The target is a DUF1890 domain-containing protein from Euryarchaeota. Its binding site combines a short strand, the loop leading into it and parts of nearby helices.

Target sequence: MAEGQTPQPKTALLVLGCPQVPVQTSIALYLINRLKKAGISPVVAGNKAANTLLVVADQDRHYLGEVIDLDRAIGLITDGKRTFDLCFVFIHNDAGVSYAATMGAISKAKLYGLVYGEHFEEQAKKIDFPCTVVAAKAVHNPLPLKKAIDEVAPWAA

The binder is a nanobody of 123 residues, with binding loops called CDR1, CDR2 and CDR3.

Starting sequence: EVQLVESGGGLVKPGGSLRLSCAASGFSFSIYTMAWFRQAPGKEREFVSAINRGGTTLYADSVKGRFTISRDNAKNSLYLQMNSLRAEDTAVYYCARSNWNVPSDDENLYPYWGQGTLVTVSS

Computed backbone of the complex, before any changes:
Amino acid sequence: MAEGQTPQPKTALLVLGCPQVPVQTSIALYLINRLKKAGISPVVAGNKAANTLLVVADQDRHYLGEVIDLDRAIGLITDGKRTFDLCFVFIHNDAGVSYAATMGAISKAKLYGLVYGEHFEEQAKKIDFPCTVVAAKAVHNPLPLKKAIDEVAPWAA
Amino acid sequence: EVQLVESGGGLVKPGGSLRLSCAASGFSFSIYTMAWFRQAPGKEREFVSAINRGGTTLYADSVKGRFTISRDNAKNSLYLQMNSLRAEDTAVYYCARSNWNVPSDDENLYPYWGQGTLVTVSS
Repeated sequence: MAEGQTPQPKTALLVLGCPQVPVQTSIALYLINRLKKAGISPVVAGNKAANTLLVVADQDRHYLGEVIDLDRAIGLITDGKRTFDLCFVFIHNDAGVSYAATMGAISKAKLYGLVYGEHFEEQAKKIDFPCTVVAAKAVHNPLPLKKAIDEVAPWAA
Repeated sequence: EVQLVESGGGLVKPGGSLRLSCAASGFSFSIYTMAWFRQAPGKEREFVSAINRGGTTLYADSVKGRFTISRDNAKNSLYLQMNSLRAEDTAVYYCARSNWNVPSDDENLYPYWGQGTLVTVSS
């Protein structure tokens, strides 16, 4: 730990539900890249479909590190067996909001809700628990969400 | 690009009133926490008030009962109604936005700031 500085985050959890909205996989890989460049070890906790899309997209693991089943990750965190400094929840529907609420309740990680899709404003308004909200419409075009993430620069915090 | 532009500052006598406005653009105003901070000459910037998307507010003790924060999501605007003004309220007032969805007096949670508008309270 550097003397006289706030501790830098070392680990991050990315929580991915159903990959129904096309930008989810590409933004997850983008975020993984930026976190790794900042010296932050990313771990993906996704459902089967989300994890499969990432593994197929990155078979040589140029970006991906550890990938865990989402329900398994929740269990490990609840039991105190895994902890993370940052938590990014990918939110495009009610299930995503529920995962973010769960992570806020079971983890002390700094919680980021990445909200996207056609109805992103409606979903963001449902987040009624403490959360850093990063939101953009981003359905097929990832650039609005990428820009919103870059403006927050969570890897620099 | 997030832009915040304050207006409504000016010279006012003690006991008077002033209403500040902050015009927001470049983001979905209705979903974010907004705040007012102020900085008097030679002093550190201090928290004044914050309001989240649902209308929950927080006030610094020094302004409670005198200042009212409000927002108009249809106009993408944040307001500060300042009543019973005192000389110690003299400062540059800044509009700020946070991605944190709880009103907070911690300026580190506000990465986006306007240029400020000057309020002078003098006899």

Every structure and binding outcome described here is computed rather than measured. Residues are numbered sequentially along each chain, not by an antibody scheme. Each trial mutates the template, meaning the best design so far, and is compared with it.

## Trial 1: position 101

If the Asn101Phe variant were made, would it lose grip on the target? Yes, its predicted grip loosens greatly. In CDR3, Asn101 hydrogen-bonds to the backbone of target Ile127, Phe129 and Cys131. With phenylalanine, no reliable bound arrangement emerges, plausibly because the ring is bulky and cannot form these bonds.

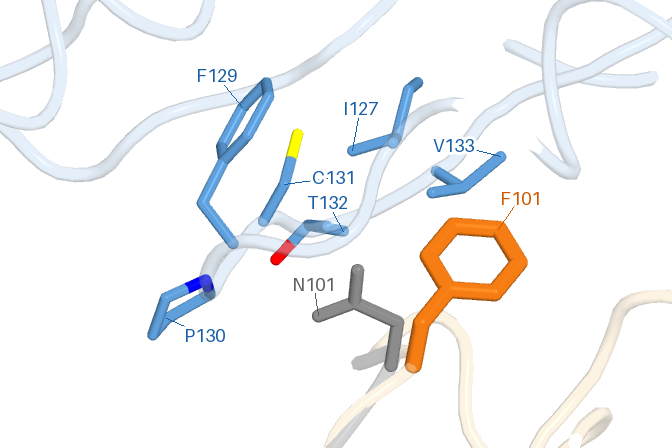
Asn101Phe is shown with the old side chain gray, the new one orange and target residues, including Ile127, Phe129 and Cys131, blue. The close-ups each come from a single predicted structure, whose polar contacts are dashed; some don't hold up in repeat predictions, and the text doesn't count them.

## Trial 2: position 101

Does Asn101Tyr improve binding? No, predicted binding is far worse, and the binder's placement becomes uncertain. Tyrosine can hydrogen-bond, but its hydroxyl probably sits too far out to replace asparagine against the target backbone.

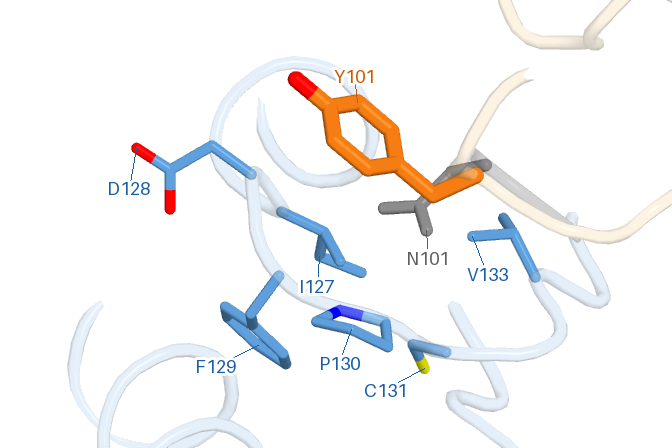
Asn101Tyr appears beside the target loop from Ile127 to Cys131.

## Trial 3: positions 31 and 99

Does Ile31Val/Asn99Leu hurt binding? Yes, it hurts predicted binding badly. In the template, Ile31 rests against target Ala124 and Lys125, while Asn99 hydrogen-bonds to the backbone of target Val133 and touches Val152. The variant has no dependable pose, and neither mutation can be blamed separately.

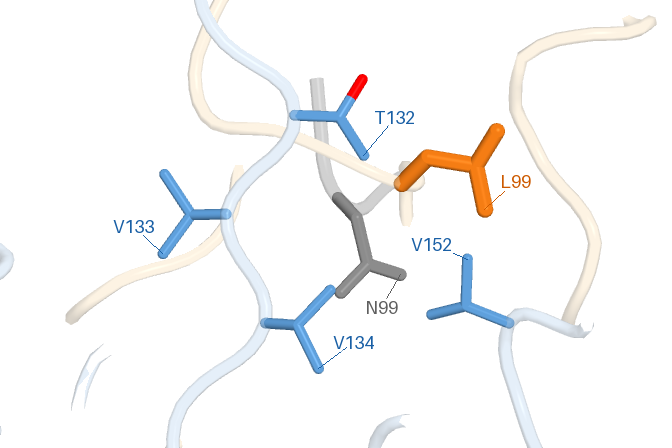
Asn99Leu is overlaid on the template pose near target Val133 and Val152.

## Trial 4: positions 28 and 112

Is binding impaired by Ser28His/Tyr112Glu? Yes, severely, according to the prediction. Ser28 hydrogen-bonds to target Glu121 and Tyr112 lies against target Glu151, whereas the variant cannot be placed reliably. Repulsion between the new glutamate and Glu151 is plausible, though this trial does not separate the mutations.

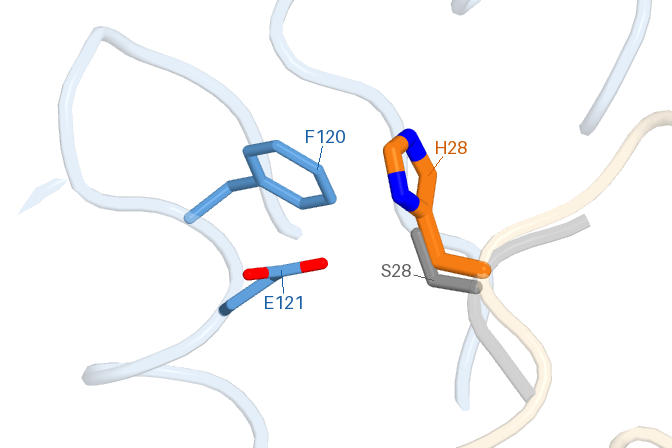
Ser28His is shown with target Phe120 and Glu121.

## Trial 5: position 53

Arg53Lys: keep or toss? Keep; predicted binding improves, and this variant becomes the template. In CDR2, lysine retains arginine's packing against target Lys125 and its hydrogen bond to the Ile127 backbone. The bond to the Lys125 backbone disappears, as does that between binder Tyr32 and the backbone of target Ala135, so the contacts do not explain the gain.

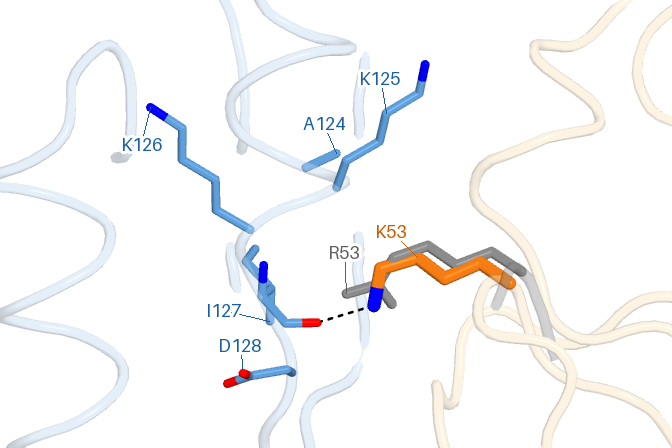
Arg53Lys appears alongside target Lys125 and Ile127.

## Trial 6: position 32

Does Tyr32Asp reduce binding? Yes, it sharply reduces predicted binding. Tyr32 only grazes target Val133 and Ala135, yet aspartate leaves no trustworthy pose. Such light contacts hardly explain the loss; perhaps the ring supports the binder's loops, or a charge suits these nonpolar neighbors poorly.

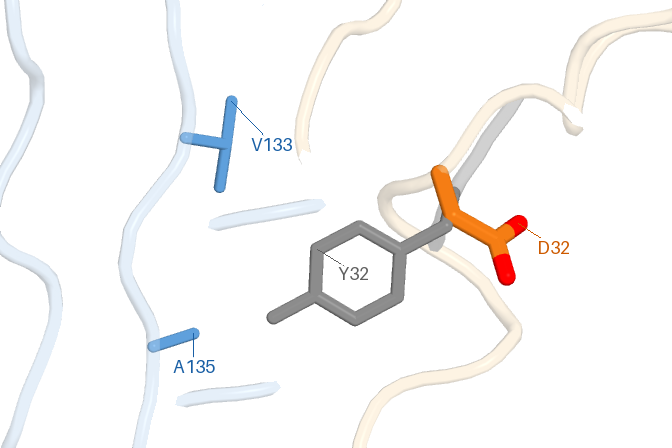
Tyr32Asp is overlaid on the template pose beside target Val133 and Ala135.

## Trial 7: positions 31 and 99

Would the Ile31Leu/Asn99Ile variant lose grip on the target? Yes, its modeled grip loosens drastically. Ile31's packing on the target helix and Asn99's bonds to target Val133 give way to an uncertain pose. Isoleucine at 99 cannot make a side-chain hydrogen bond, but the altered shape at 31 may matter too.

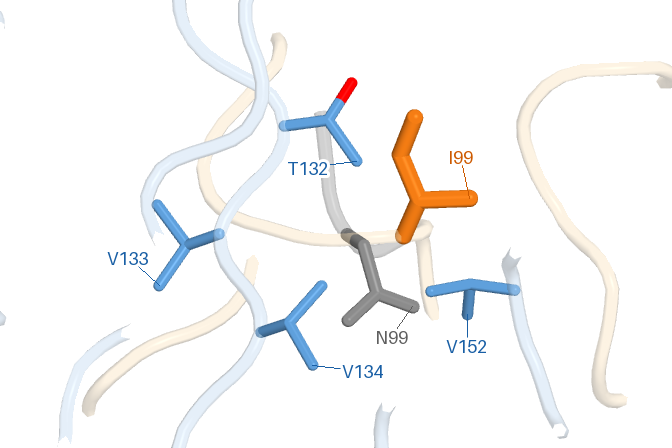
Asn99Ile is laid onto the template pose near target Val133 and Val152.

## Trial 8: positions 101 and 112

Does Asn101Ser/Tyr112Arg improve binding? Yes, predicted binding improves, and both mutations enter the template. Ser101 keeps the hydrogen bonds to the backbone of target Phe129 and Cys131, though not Ile127. Where Tyr112 had packed against and hydrogen-bonded to target Glu151, arginine forms a salt bridge, a pairing of opposite charges. Binder Ile31 also gains contact with target Glu121. Either mutation, or both, could supply the benefit.

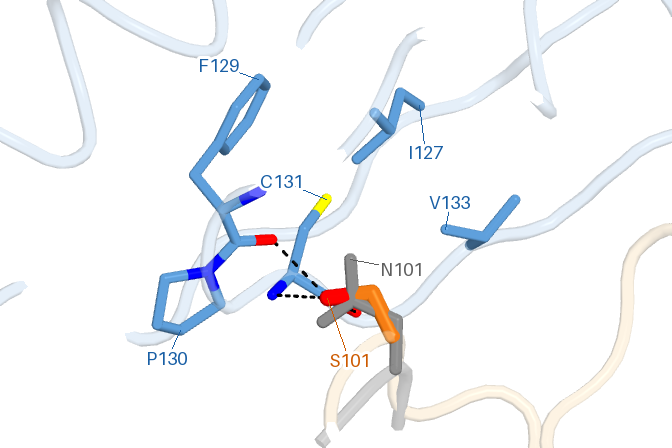
Asn101Ser is shown with target Ile127, Phe129 and Cys131.

## Trial 9: position 100

Does Trp100Asn hurt binding? Yes, computed binding suffers greatly. Tryptophan lies across target Pro130, Cys131 and Thr132, while asparagine offers only a hydrogen bond to Thr132. That bond apparently cannot replace the packing of a broad ring.

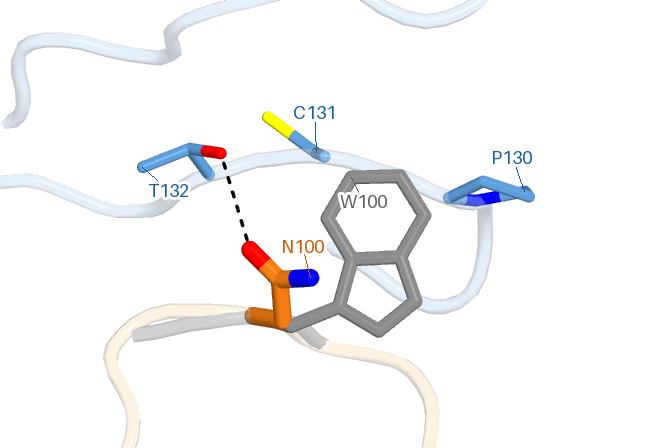
Trp100Asn appears beside target Pro130, Cys131 and Thr132.

## Trial 10: position 101

Is binding impaired by Ser101Asp? Yes, predicted binding is heavily impaired. Serine bonds to the backbone of target Phe129 and Cys131, but aspartate yields no convincing complex. Since the similarly sized asparagine fits here, the likely problem is chemistry: a negative side chain with no hydrogen to donate would face backbone carbonyl oxygens.

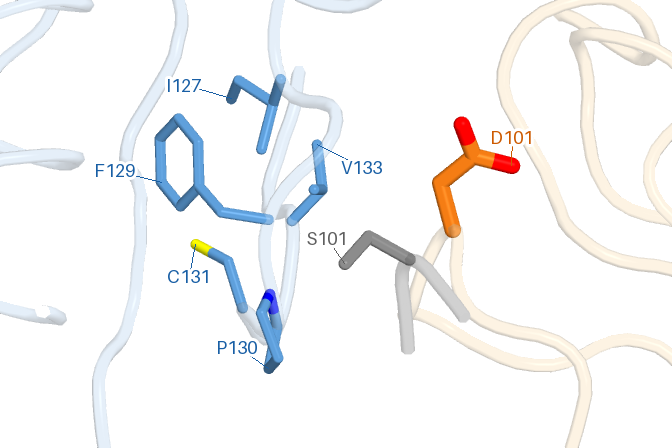
Ser101Asp is overlaid on the template pose near target Phe129, Pro130 and Cys131.

## Trial 11: position 28

Ser28His alone: keep or toss? Toss; predicted binding worsens. Histidine still hydrogen-bonds to target Glu121, but packs against Phe120 where serine packed against Glu121. The smaller residue may simply fit this helix better.

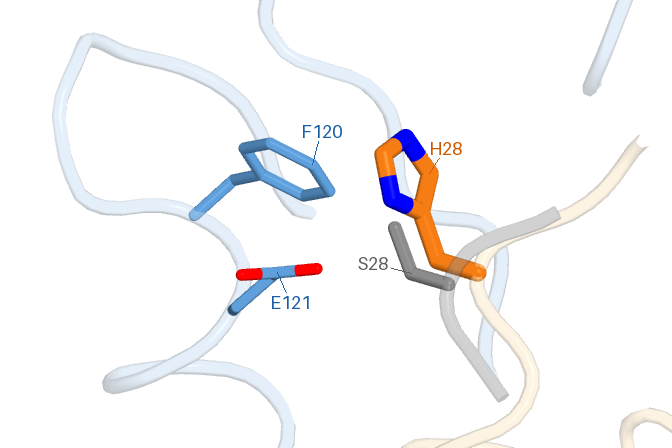
Ser28His appears next to target Phe120 and Glu121.

## Trial 12: position 100

Does Trp100Thr reduce binding? Yes, modeled binding falls steeply. Threonine loses tryptophan's contact with target Pro130 and merely brushes Cys131 and Thr132. Like asparagine, it seems too small to cover this patch.

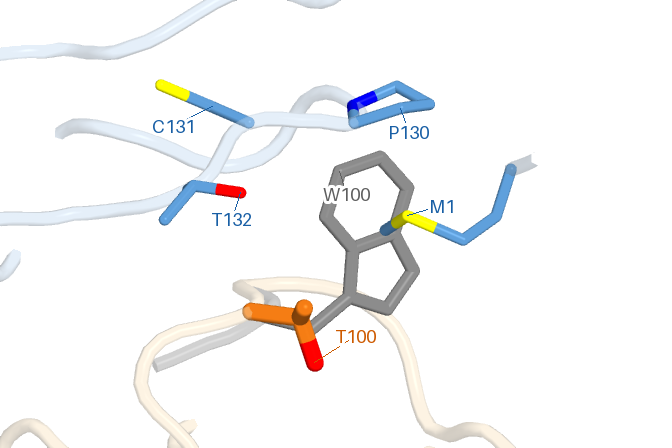
Trp100Thr is shown with target Pro130, Cys131 and Thr132.

## Trial 13: position 31

If the Ile31Arg variant were made, would its grip weaken? Yes, it is expected to weaken greatly. Ile31 nestles against target Glu121, Ala124 and Lys125, whereas arginine leaves the pose unresolved. Despite the nearby glutamate, this spot seems to call for compact nonpolar packing.

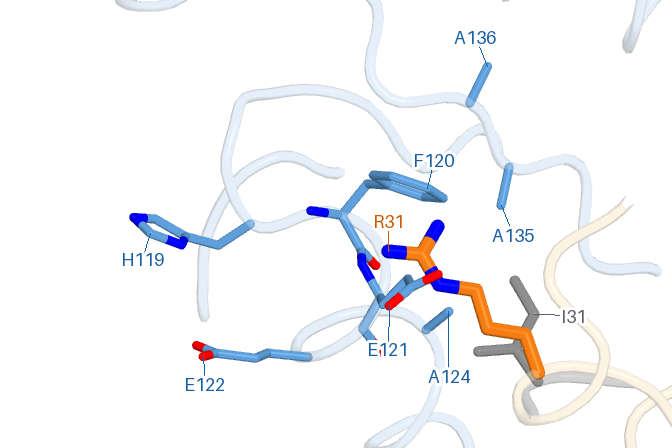
Ile31Arg is laid onto the template pose near target Phe120, Glu121 and Ala124.

## Trial 14: position 31

Does Ile31Trp improve binding? No, it makes predicted binding much worse. Isoleucine's fit against the target helix gives way to no reliable placement. Tryptophan is also hydrophobic, so its size or shape is the likelier obstacle.

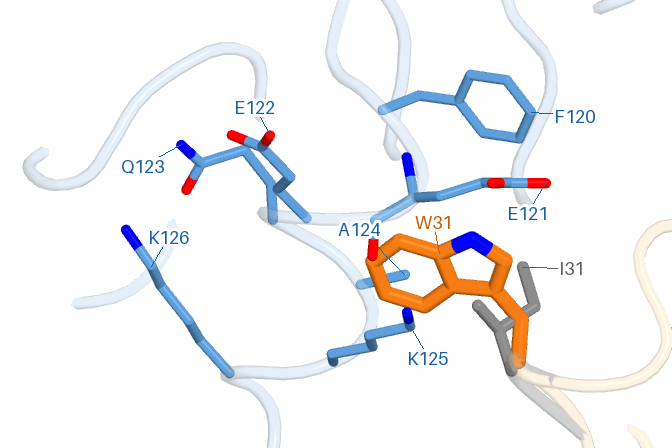
Ile31Trp is overlaid on the template pose beside target Glu121, Ala124 and Lys125.

## Trial 15: position 111

Does Pro111Leu hurt binding? No, it helps predicted binding and joins the template. Proline makes no consistent target contact, while leucine lightly touches target Glu151 and Val152. So little contact may not explain the gain; removing proline's backbone constraint could also let CDR3 settle better.

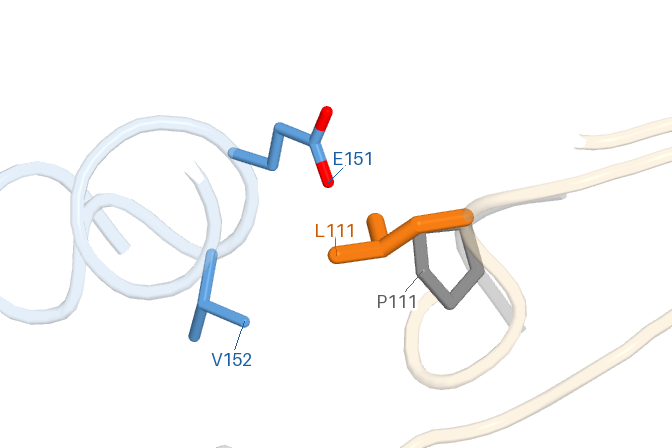
Pro111Leu appears with target Glu151 and Val152.

## Trial 16: position 31

Is binding impaired by Ile31Asp? Yes, computed binding is greatly impaired, with no dependable pose. Aspartate probably gives up isoleucine's nonpolar packing around target Ala124 while bringing a negative charge close to Glu121.

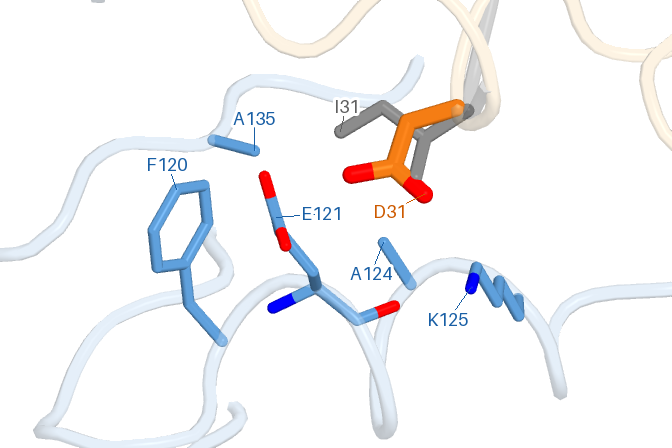
Ile31Asp is laid onto the template pose near target Glu121, Ala124 and Lys125.

## Trial 17: position 53

Lys53Ile: keep or toss? Toss; predicted binding worsens. Isoleucine still rests on target Lys125 but loses the hydrogen bond to the Ile127 backbone. Binder Val102 also loses contact with target Pro130, although binder Ile31 and Ser101 gain packing on target Phe120 and Cys131, respectively. Both arginine and lysine bond to Ile127, suggesting that a long hydrogen-bond donor is useful here.

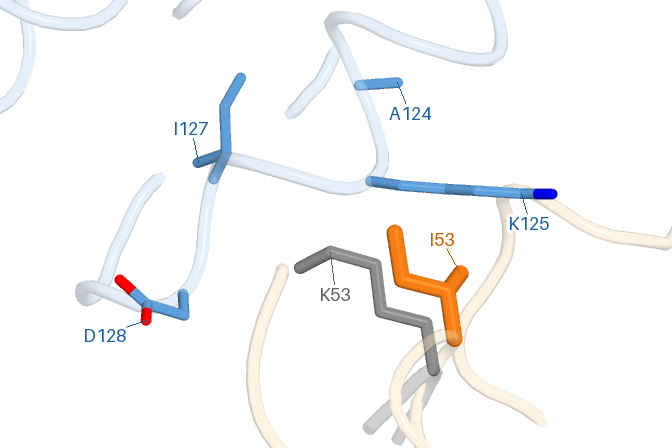
Lys53Ile is shown beside target Lys125 and Ile127.

## What the target wants

The best design carries Arg53Lys/Asn101Ser/Pro111Leu/Tyr112Arg. It is predicted to bind far better than the starting design, and its interface is modeled with confidence.

Final sequence: EVQLVESGGGLVKPGGSLRLSCAASGFSFSIYTMAWFRQAPGKEREFVSAINKGGTTLYADSVKGRFTISRDNAKNSLYLQMNSLRAEDTAVYYCARSNWSVPSDDENLYLRWGQGTLVTVSS

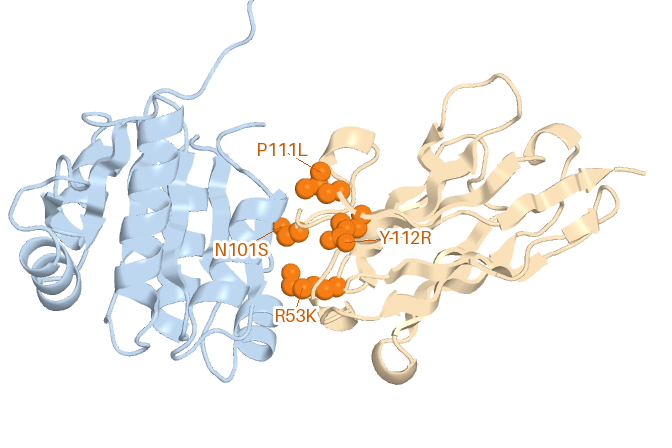
The whole final complex shows the target in pale blue and the binder in pale orange, with side chains that differ from the start as orange spheres.

The predictions favor a CDR3 that follows the target's loop and strand. Binder Asn99 and Ser101 pair backbone to backbone with target Val133 and Cys131, and their small polar side chains add hydrogen bonds. Binder Trp100 spreads a broad ring over target Pro130 to Thr132, with binder Val102 also touching Pro130.

Around this center, the favored binder has a small Ser28 at target Glu121, a compact hydrophobic Ile31 against the same helix, and Lys53 reaching the backbone of target Ile127. It retains Tyr32 and places Leu111 and a positive Arg112 near target Glu151. The evidence for Asn99, Ser101 over asparagine, and Arg112 comes only from paired mutations.

In the binder, the predictions argue against aromatic rings or aspartate at 101, small polar replacements at 100, charge or great bulk at 31, aspartate at 32, histidine at 28 and isoleucine at 53.